# Side-chain replacements in a minibinder against an SCP2 domain-containing protein

A methionine, lying beside a phenylalanine on a helix, marked the site on the target, an SCP2 domain-containing protein from Actinomycetes. The binder was a helical design of 86 residues. All structures and effects on binding described here came from a prediction model, not from laboratory tests.

Target sequence: MKYASQEWLSRQTALQQTFAVRPGATARVQYRLTNAPGGGEIRYYADVRDGRAVEQQLGDDPAADGTMTASFGDSVAILRGELPPTTAFMEGRIKLAGDVAKLGKLMPLTQTAEYKRHLTQLCEETDFS

Starting binder: PSEEEIKEALEALAQAYQVEAGSDITAEDVRKLIDSFDLSEEEKKLVLVKLLKEAKKGDYKAMKEAVEVIFGMSSEEILEKIKELN

Folding the sequences together gives this model.
């Protein structure tokens, strides 16, 4: 699957339905991946409910609670487990805007062993070319 | 960061929360807050470097946001945690 394609987003969504319920890890998130191949950016949004993305779509969500911006390259490094999301945020490689507190509720999810195993599985199915 | 830079960052964070809370919050209160999380020493250094960078810009909103994002807590939860630690 091509990284950040609609097929990729749908696969990630399906895989996340096996996650443990995490009450309060709930937000509508707009994603922006800058410096994508071809020089533009990839935009998609996720409806995250209690630690699971229940829907993800390419495009913009005008009802998003906030926006997460990172470079395409850094997003690949995060997916490959080479750049921890907390480190990326502290170093300014992830930028949050809007209802930042609500988006921050999702950060503890990224630190779980379940989430890290999910990234490994998804990465094995991903075409980064 | 130096001990003086760490103290500067903690004082600025305390001031940012004191404005919101309307009550005294000290550098020691926020140090206890940071220490209450299960962070490695390397992780604590990264947090303190981030806080110092934003404090030098005078961006108290960004300082509070950094703490809230890293720990997954709202401003209200952070203030309640500070009260619990005292």
């Amino acid at each position: 699957m091509k990284y950040a394609s609609q097929e990729w987003l749908s696969r990630q969504t399906a895989l996340q339905q096996t996650f443990a319920v995490r009450p309060g890890a709930t937000a509508r998130v707009q994603y922006r991946l800058t410096n994508a191949p071809g020089g533009g950016e990839i935009r998609y949004y996720a409806d995250v409910r209690d630690g699971r993305a229940v829907e993800q779509q390419l495009g913009d969500d005008p009802a998003a609670d906030g926006t997460m911006t990172a470079s395409f390259g850094d997003s690949v490094a995060i997916l490959r487990g080479e750049l921890p999301p907390t480190t990326a945020f502290m170093e300014g490689r992830i930028k949050l805007a809007g209802d930042v507190a609500k988006l921050g509720k999702l950060m503890p999810l990224t630190q779980t062993a379940e989430y890290k195993r999910h990234l490994t599985q998804l990465c094995e199915e991903t075409d980064f070319s | 960061p130096s001990e003086e830079e760490i103290k500067e960052a903690l004082e600025a964070l305390a001031q940012a929360y004191q404005v919101e809370a309307g009550s005294d919050i000290t550098a020691e209160d926020v140090r206890k807050l940071i220490d209450s999380f299960d962070l490695s020493e390397e992780e604590k250094k990264l947090v303190l470097v981030k806080l110092l960078k934003e404090a030098k810009k005078g961006d108290y909103k960004a300082m509070k946001e950094a703490v809230e994002v890293i720990f997954g807590m709202s401003s209200e939860e952070i203030l309640e945690k500070i009260k619990e630690l005292n």

At the start, binder Lys50 lay against that methionine, target Met90, and binder Ile70 touched both it and Phe89. Binder Val69 sat among target Phe89, Leu96 and Gly104, while binder Glu65 rested on target Val100. Target Lys105 formed a hydrogen bond with the backbone of binder Gly72 and a salt bridge with binder Glu77.

Each mutant was made from the reference, the best binder so far, and compared with it. Replacements were carried forward only where stated.

Mutant 1. E65M/E68Y had an estimated affinity far below that of the reference. On helix 4, binder Glu65 had touched target Val100, while binder Glu68 had no steady partner. The mutant could not be placed reliably, leaving unclear which replacement did the harm.

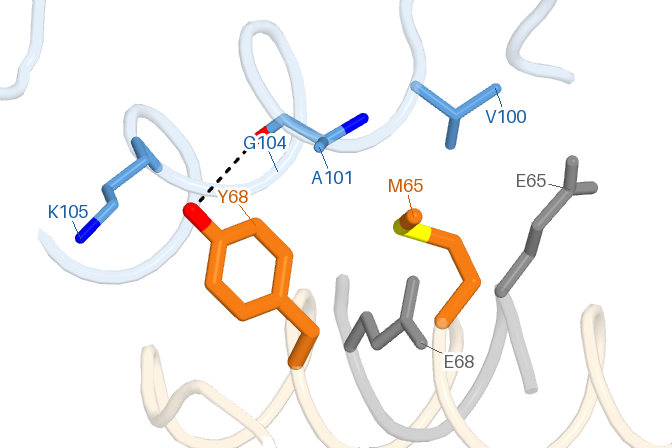
E65M/E68Y near target Val100 and Lys105, with old side chains gray, new ones orange and target residues blue. These views use one predicted model apiece and draw its polar contacts as dashes; some don't hold up in repeat predictions, and the text doesn't count them.

Mutant 2. For V47W, predicted affinity fell. Binder Val47, on helix 3, had only grazed target Met90, and with tryptophan no dependable binding arrangement emerged. The large ring may have been hard to accommodate there.

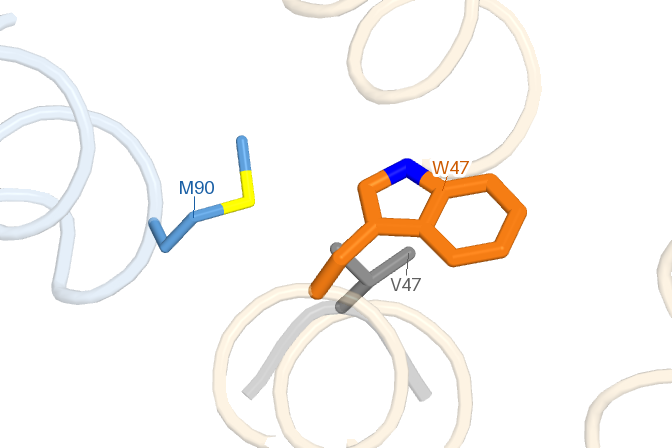
V47W beside target Met90.

Mutant 3. In V47E/E68D, modelled recognition of the target was much poorer. The binder's placement became uncertain. A carboxylate beside nonpolar target Met90 was a plausible cause, although aspartate, a poor helix former, could also have unsettled helix 4.

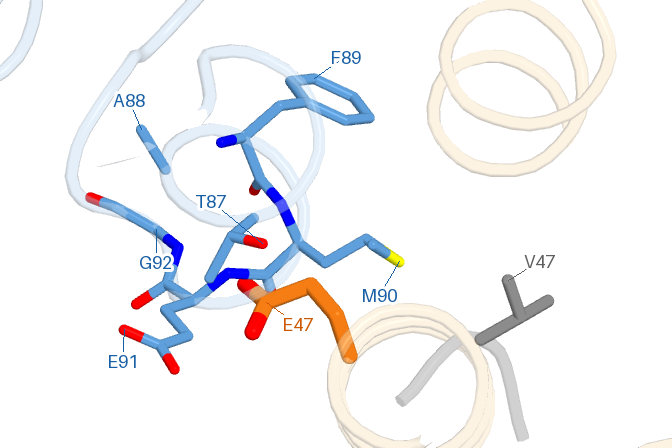
V47E, overlaid on the reference, near target Phe89, Met90 and Glu91.

Mutant 4. V47E/G72S was estimated to bind far more weakly than the reference. It put charge near target Met90 and altered the loop glycine whose backbone had bonded to target Lys105. With no trustworthy complex, the two effects could not be separated.

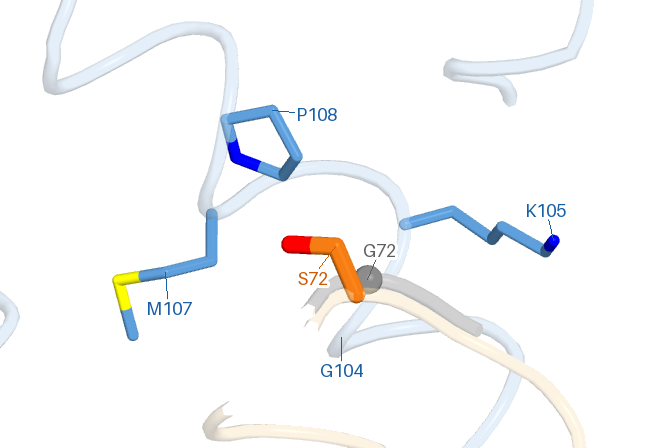
G72S, overlaid on the reference, near target Gly104 and Lys105.

Mutant 5. For G72W, computed affinity dropped sharply. This single loop replacement left the binder without a clear position. Glycine allows backbone angles and close approaches that other residues resist, and the loop beside target Lys105 probably relied on that freedom.

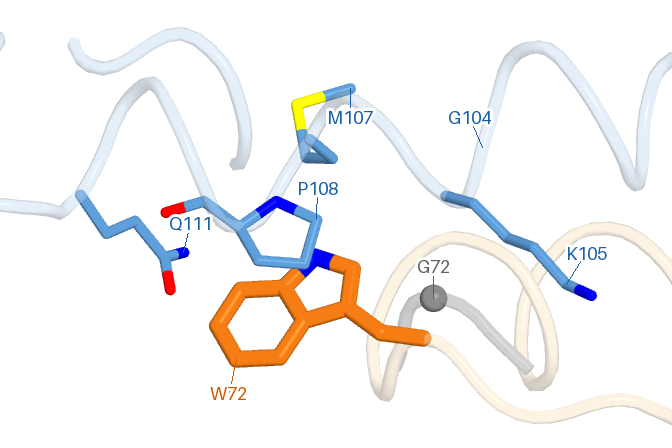
G72W near target Lys105, Met107 and Pro108.

Mutant 6. In A66S/F71M, predicted recognition was better, and this became the reference. Before and after, the two helix 4 positions only brushed target Phe89 and Pro108, respectively. Elsewhere, binder Glu43 gained contact with target Met90 and binder Lys50 with target Phe89, while binder Gly72 lost its hydrogen bond. The pair may have subtly reseated the binder, but neither could be credited alone.

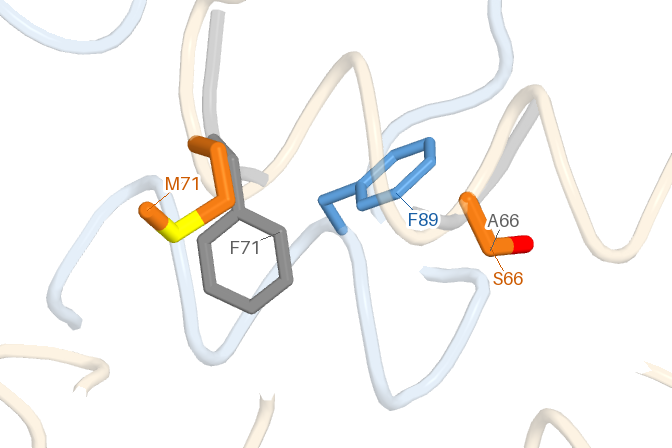
A66S/F71M with target Phe89.

Mutant 7. E65P/V69E/I70Y/E77D had a far lower estimated affinity than the new reference. All four positions had contacted the target, and no credible complex remained. Proline could have distorted helix 4, glutamate brought charge to a nonpolar patch, tyrosine added bulk near target Met90, and aspartate shortened the reach toward target Lys105.

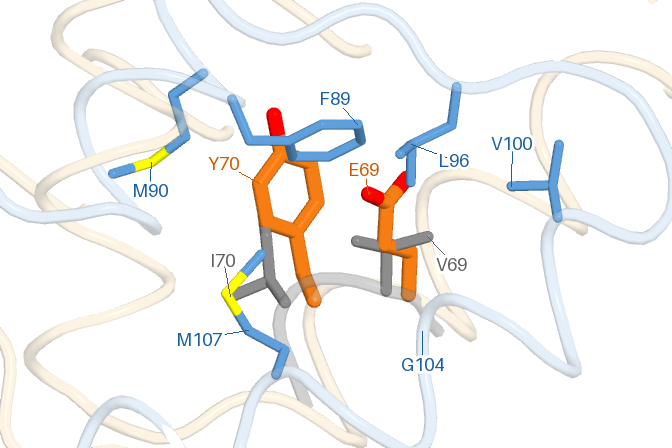
V69E/I70Y, overlaid on the reference, near target Phe89, Met90 and Leu96.

Mutant 8. For V69E alone, predicted affinity fell steeply. The binder's valine had nestled against target Phe89, Leu96 and Gly104, whereas the mutant had no reliable placement. Burying a carboxylate strips away its water, and this patch probably offered nothing in return.

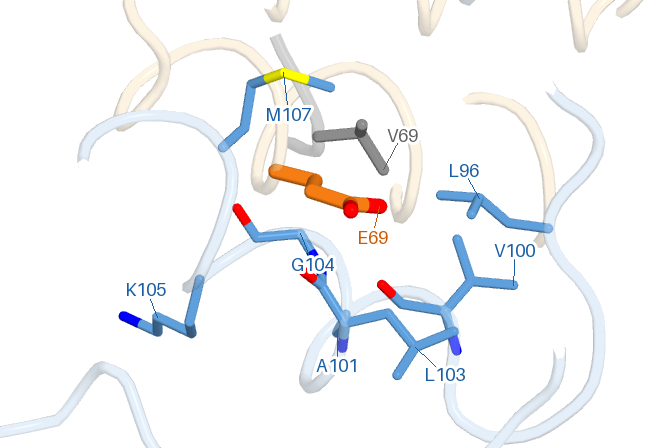
V69E, overlaid on the reference, near target Leu96, Val100 and Gly104.

Mutant 9. In K50M/G72S/M73Y/S74W, modelled recognition was much poorer. Binder Lys50 had lain across target Phe89 and Met90, and the three loop residues had skimmed target Lys105. The new arrangement was uncertain, and losing the glycine was only one possible cause.

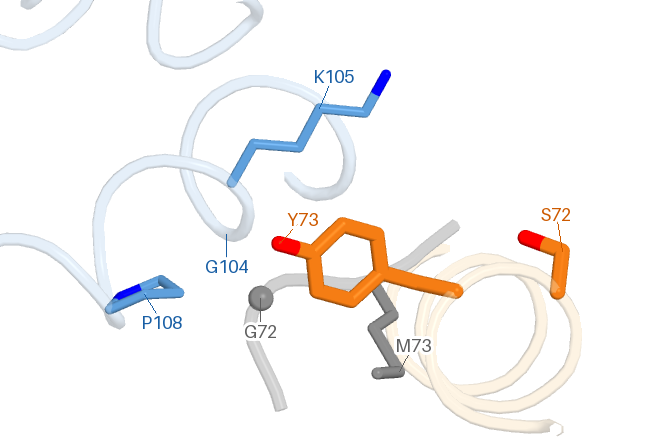
G72S/M73Y near target Gly104, Lys105 and Pro108.

Mutant 10. V69E/M71F had an estimated affinity far below the reference's. Restoring the binder's original phenylalanine near target Pro108 did not offset the glutamate, which alone had been enough to leave the complex undefined.

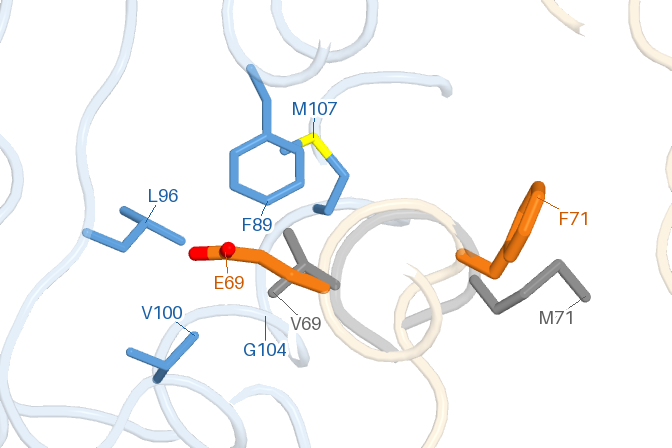
V69E/M71F, overlaid on the reference, near target Phe89, Leu96 and Gly104.

Mutant 11. For L52F/M73Y, predicted affinity stayed about level, and the reference was kept. Binder position 52 still had no steady partner, and the tyrosine, like the methionine before it, only grazed target Lys105. The hydrogen bond from binder Gly72 returned without evident benefit.

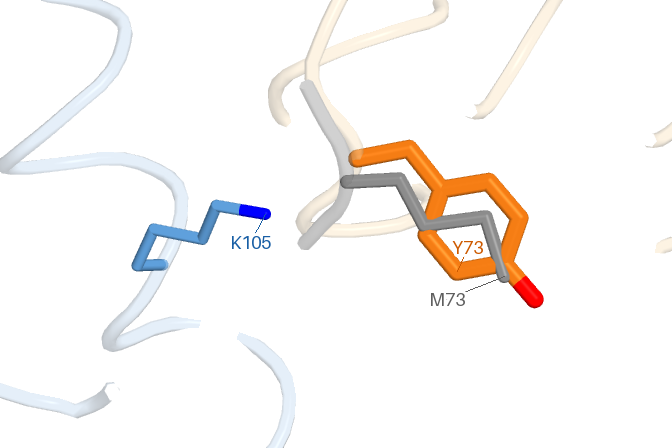
M73Y beside target Lys105.

Mutant 12. In S66W/S74E, computed recognition was much poorer. Where the serines had made little contact, binder Trp66 pressed on target Phe89 and Met90, and binder Glu74 on target Lys105. Binder Glu43 also gained a hydrogen bond to target Thr86. However, binder Lys50 lost both its partners, suggesting that the ring displaced more useful packing.

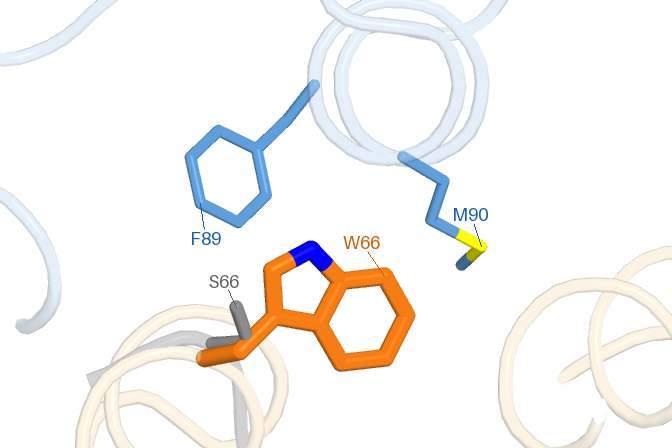
S66W beside target Phe89 and Met90.

Mutant 13. M71I/G72Q was estimated to bind far more weakly. Both original residues had lightly touched target Pro108, and the mutant found no convincing fit. A branched side chain ending helix 4, or the loss of glycine, may have strained the turn.

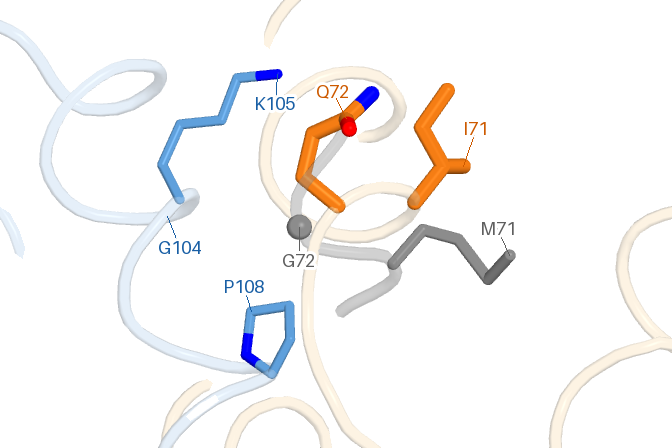
M71I/G72Q, overlaid on the reference, near target Lys105 and Pro108.

Mutant 14. For G72Y, predicted affinity fell. The tyrosine settled against target Met107 and Pro108, where glycine had only skimmed the surface. The added contact apparently did not repay the cost of changing the loop.

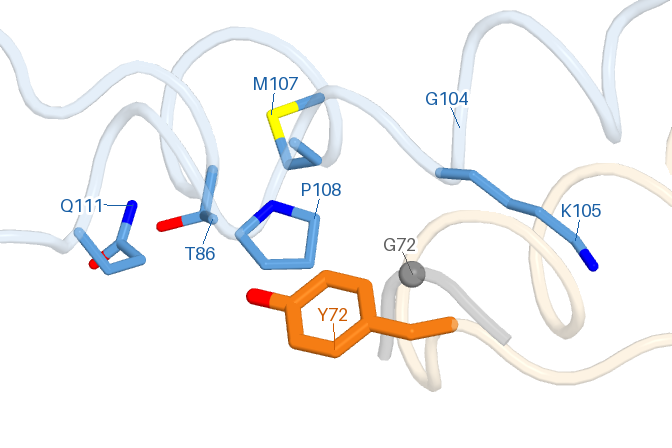
G72Y near target Lys105, Met107 and Pro108.

Mutant 15. In V47M/K50F/G72F/S74W, modelled recognition was far poorer. Binder Val47 and Lys50 had both leaned on target Met90 in the reference. With these and the loop changed together, the binder could not be positioned securely, and no single cause stood out.

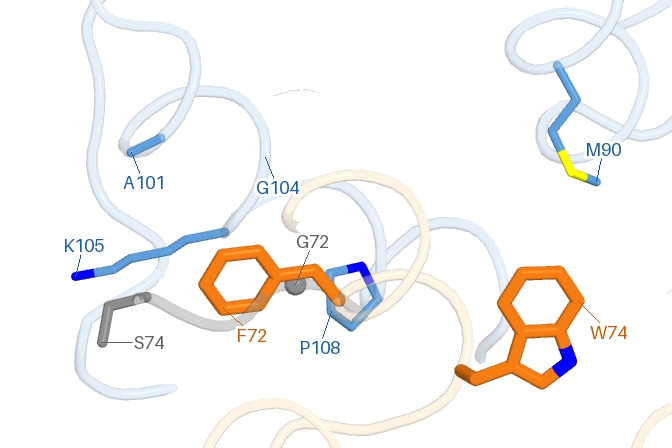
G72F/S74W near target Gly104, Lys105 and Pro108.

Mutant 16. V47L had a higher estimated affinity and became the reference. Leucine touched target Met90 less than valine had, but binder Ile70 gained contact with target Thr86. Leucine suits helices and stays nonpolar without tryptophan's bulk, so it may have improved the neighbouring fit.

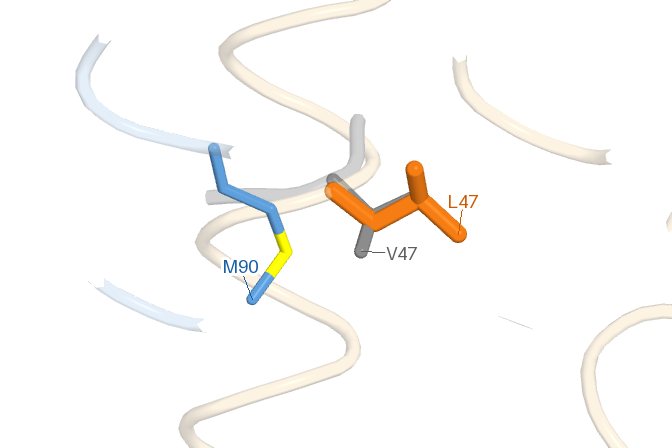
V47L beside target Met90.

Mutant 17. For A55G/Y60R/K64R/I70V, predicted affinity rose, and all four replacements were carried forward. Only binder position 70 steadily touched the target, where valine kept Phe89 and Met90 but gave up Thr86. The contacts did not explain the gain.

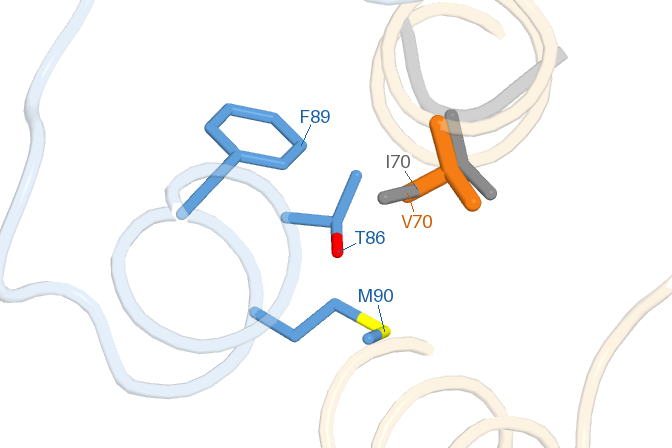
I70V near target Thr86, Phe89 and Met90.

Mutant 18. In E43A/L47H, computed recognition was much poorer. Alanine lost most of binder Glu43's contact with target Met90, while histidine engaged that methionine more than leucine had. A polar ring may have been a poor substitute for the carbon chains removed.

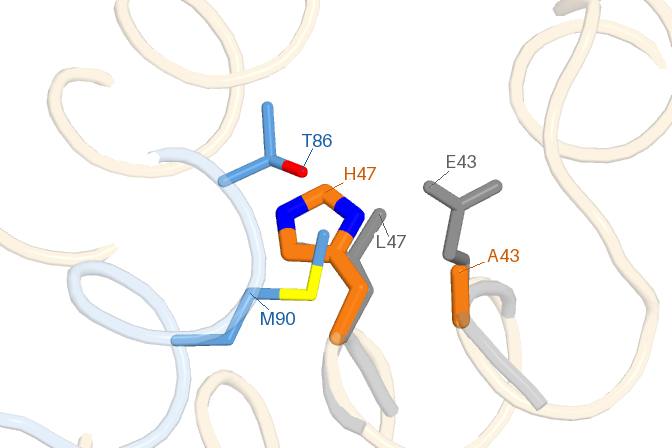
E43A/L47H near target Thr86 and Met90.

Mutant 19. S66W/M73Y had a far lower estimated affinity. Binder Trp66 again covered target Phe89 and Met90, and helix 3 gained contacts with target Thr86, Glu91 and the Met90 backbone. Yet binder Lys50 lost its packing, and binder Val69 left target Leu96. Binder Tyr73 still only brushed target Lys105 and had been tolerated in mutant 11, making tryptophan the likelier cause.

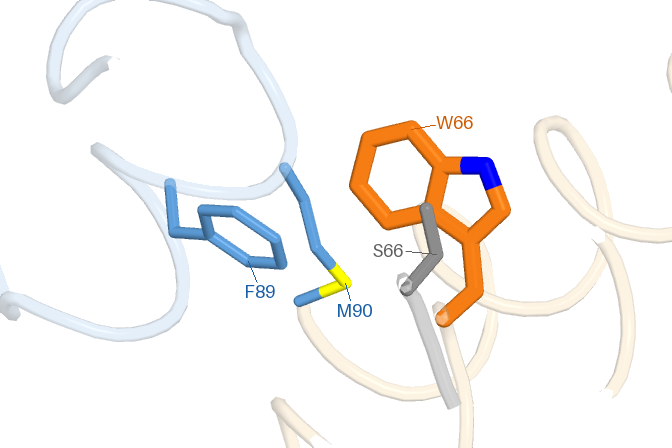
S66W beside target Phe89 and Met90.

The best design was mutant 17, carrying V47L/A55G/Y60R/K64R/A66S/I70V/F71M. It was predicted to bind far better than the starting binder, with a confidently modelled interface.

Final binder: PSEEEIKEALEALAQAYQVEAGSDITAEDVRKLIDSFDLSEEEKKLLLVKLLKEGKKGDRKAMRESVEVVMGMSSEEILEKIKELN

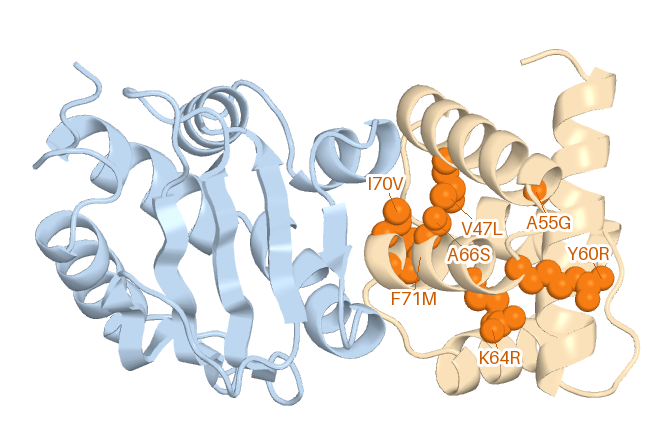
The final complex, with the target pale blue, the binder pale orange and side chains that differ from the start as orange spheres.

Overall, the predictions favored covering target Phe89 and Met90 with compact nonpolar residues and, presumably, the carbon stems of charged ones. Binder Lys50 and Val70 lay on both, and binder Glu43 and Leu46 on the methionine, with leucine preferred at nearby position 47. Binder Val69 supplied a small nonpolar group against target Phe89, Leu96 and Gly104. Binder Glu65 on target Val100 and the salt bridge from binder Glu77 to target Lys105 completed the interface, though neither was tested alone.

The predictions also favored keeping glycine at binder position 72. They disfavored glutamate at 69, tryptophan at 47 and probably tryptophan at 66. Large rings at 66 and 72 could add contacts while predicted affinity still fell, so preserving the existing fit appeared to matter more than enlarging it.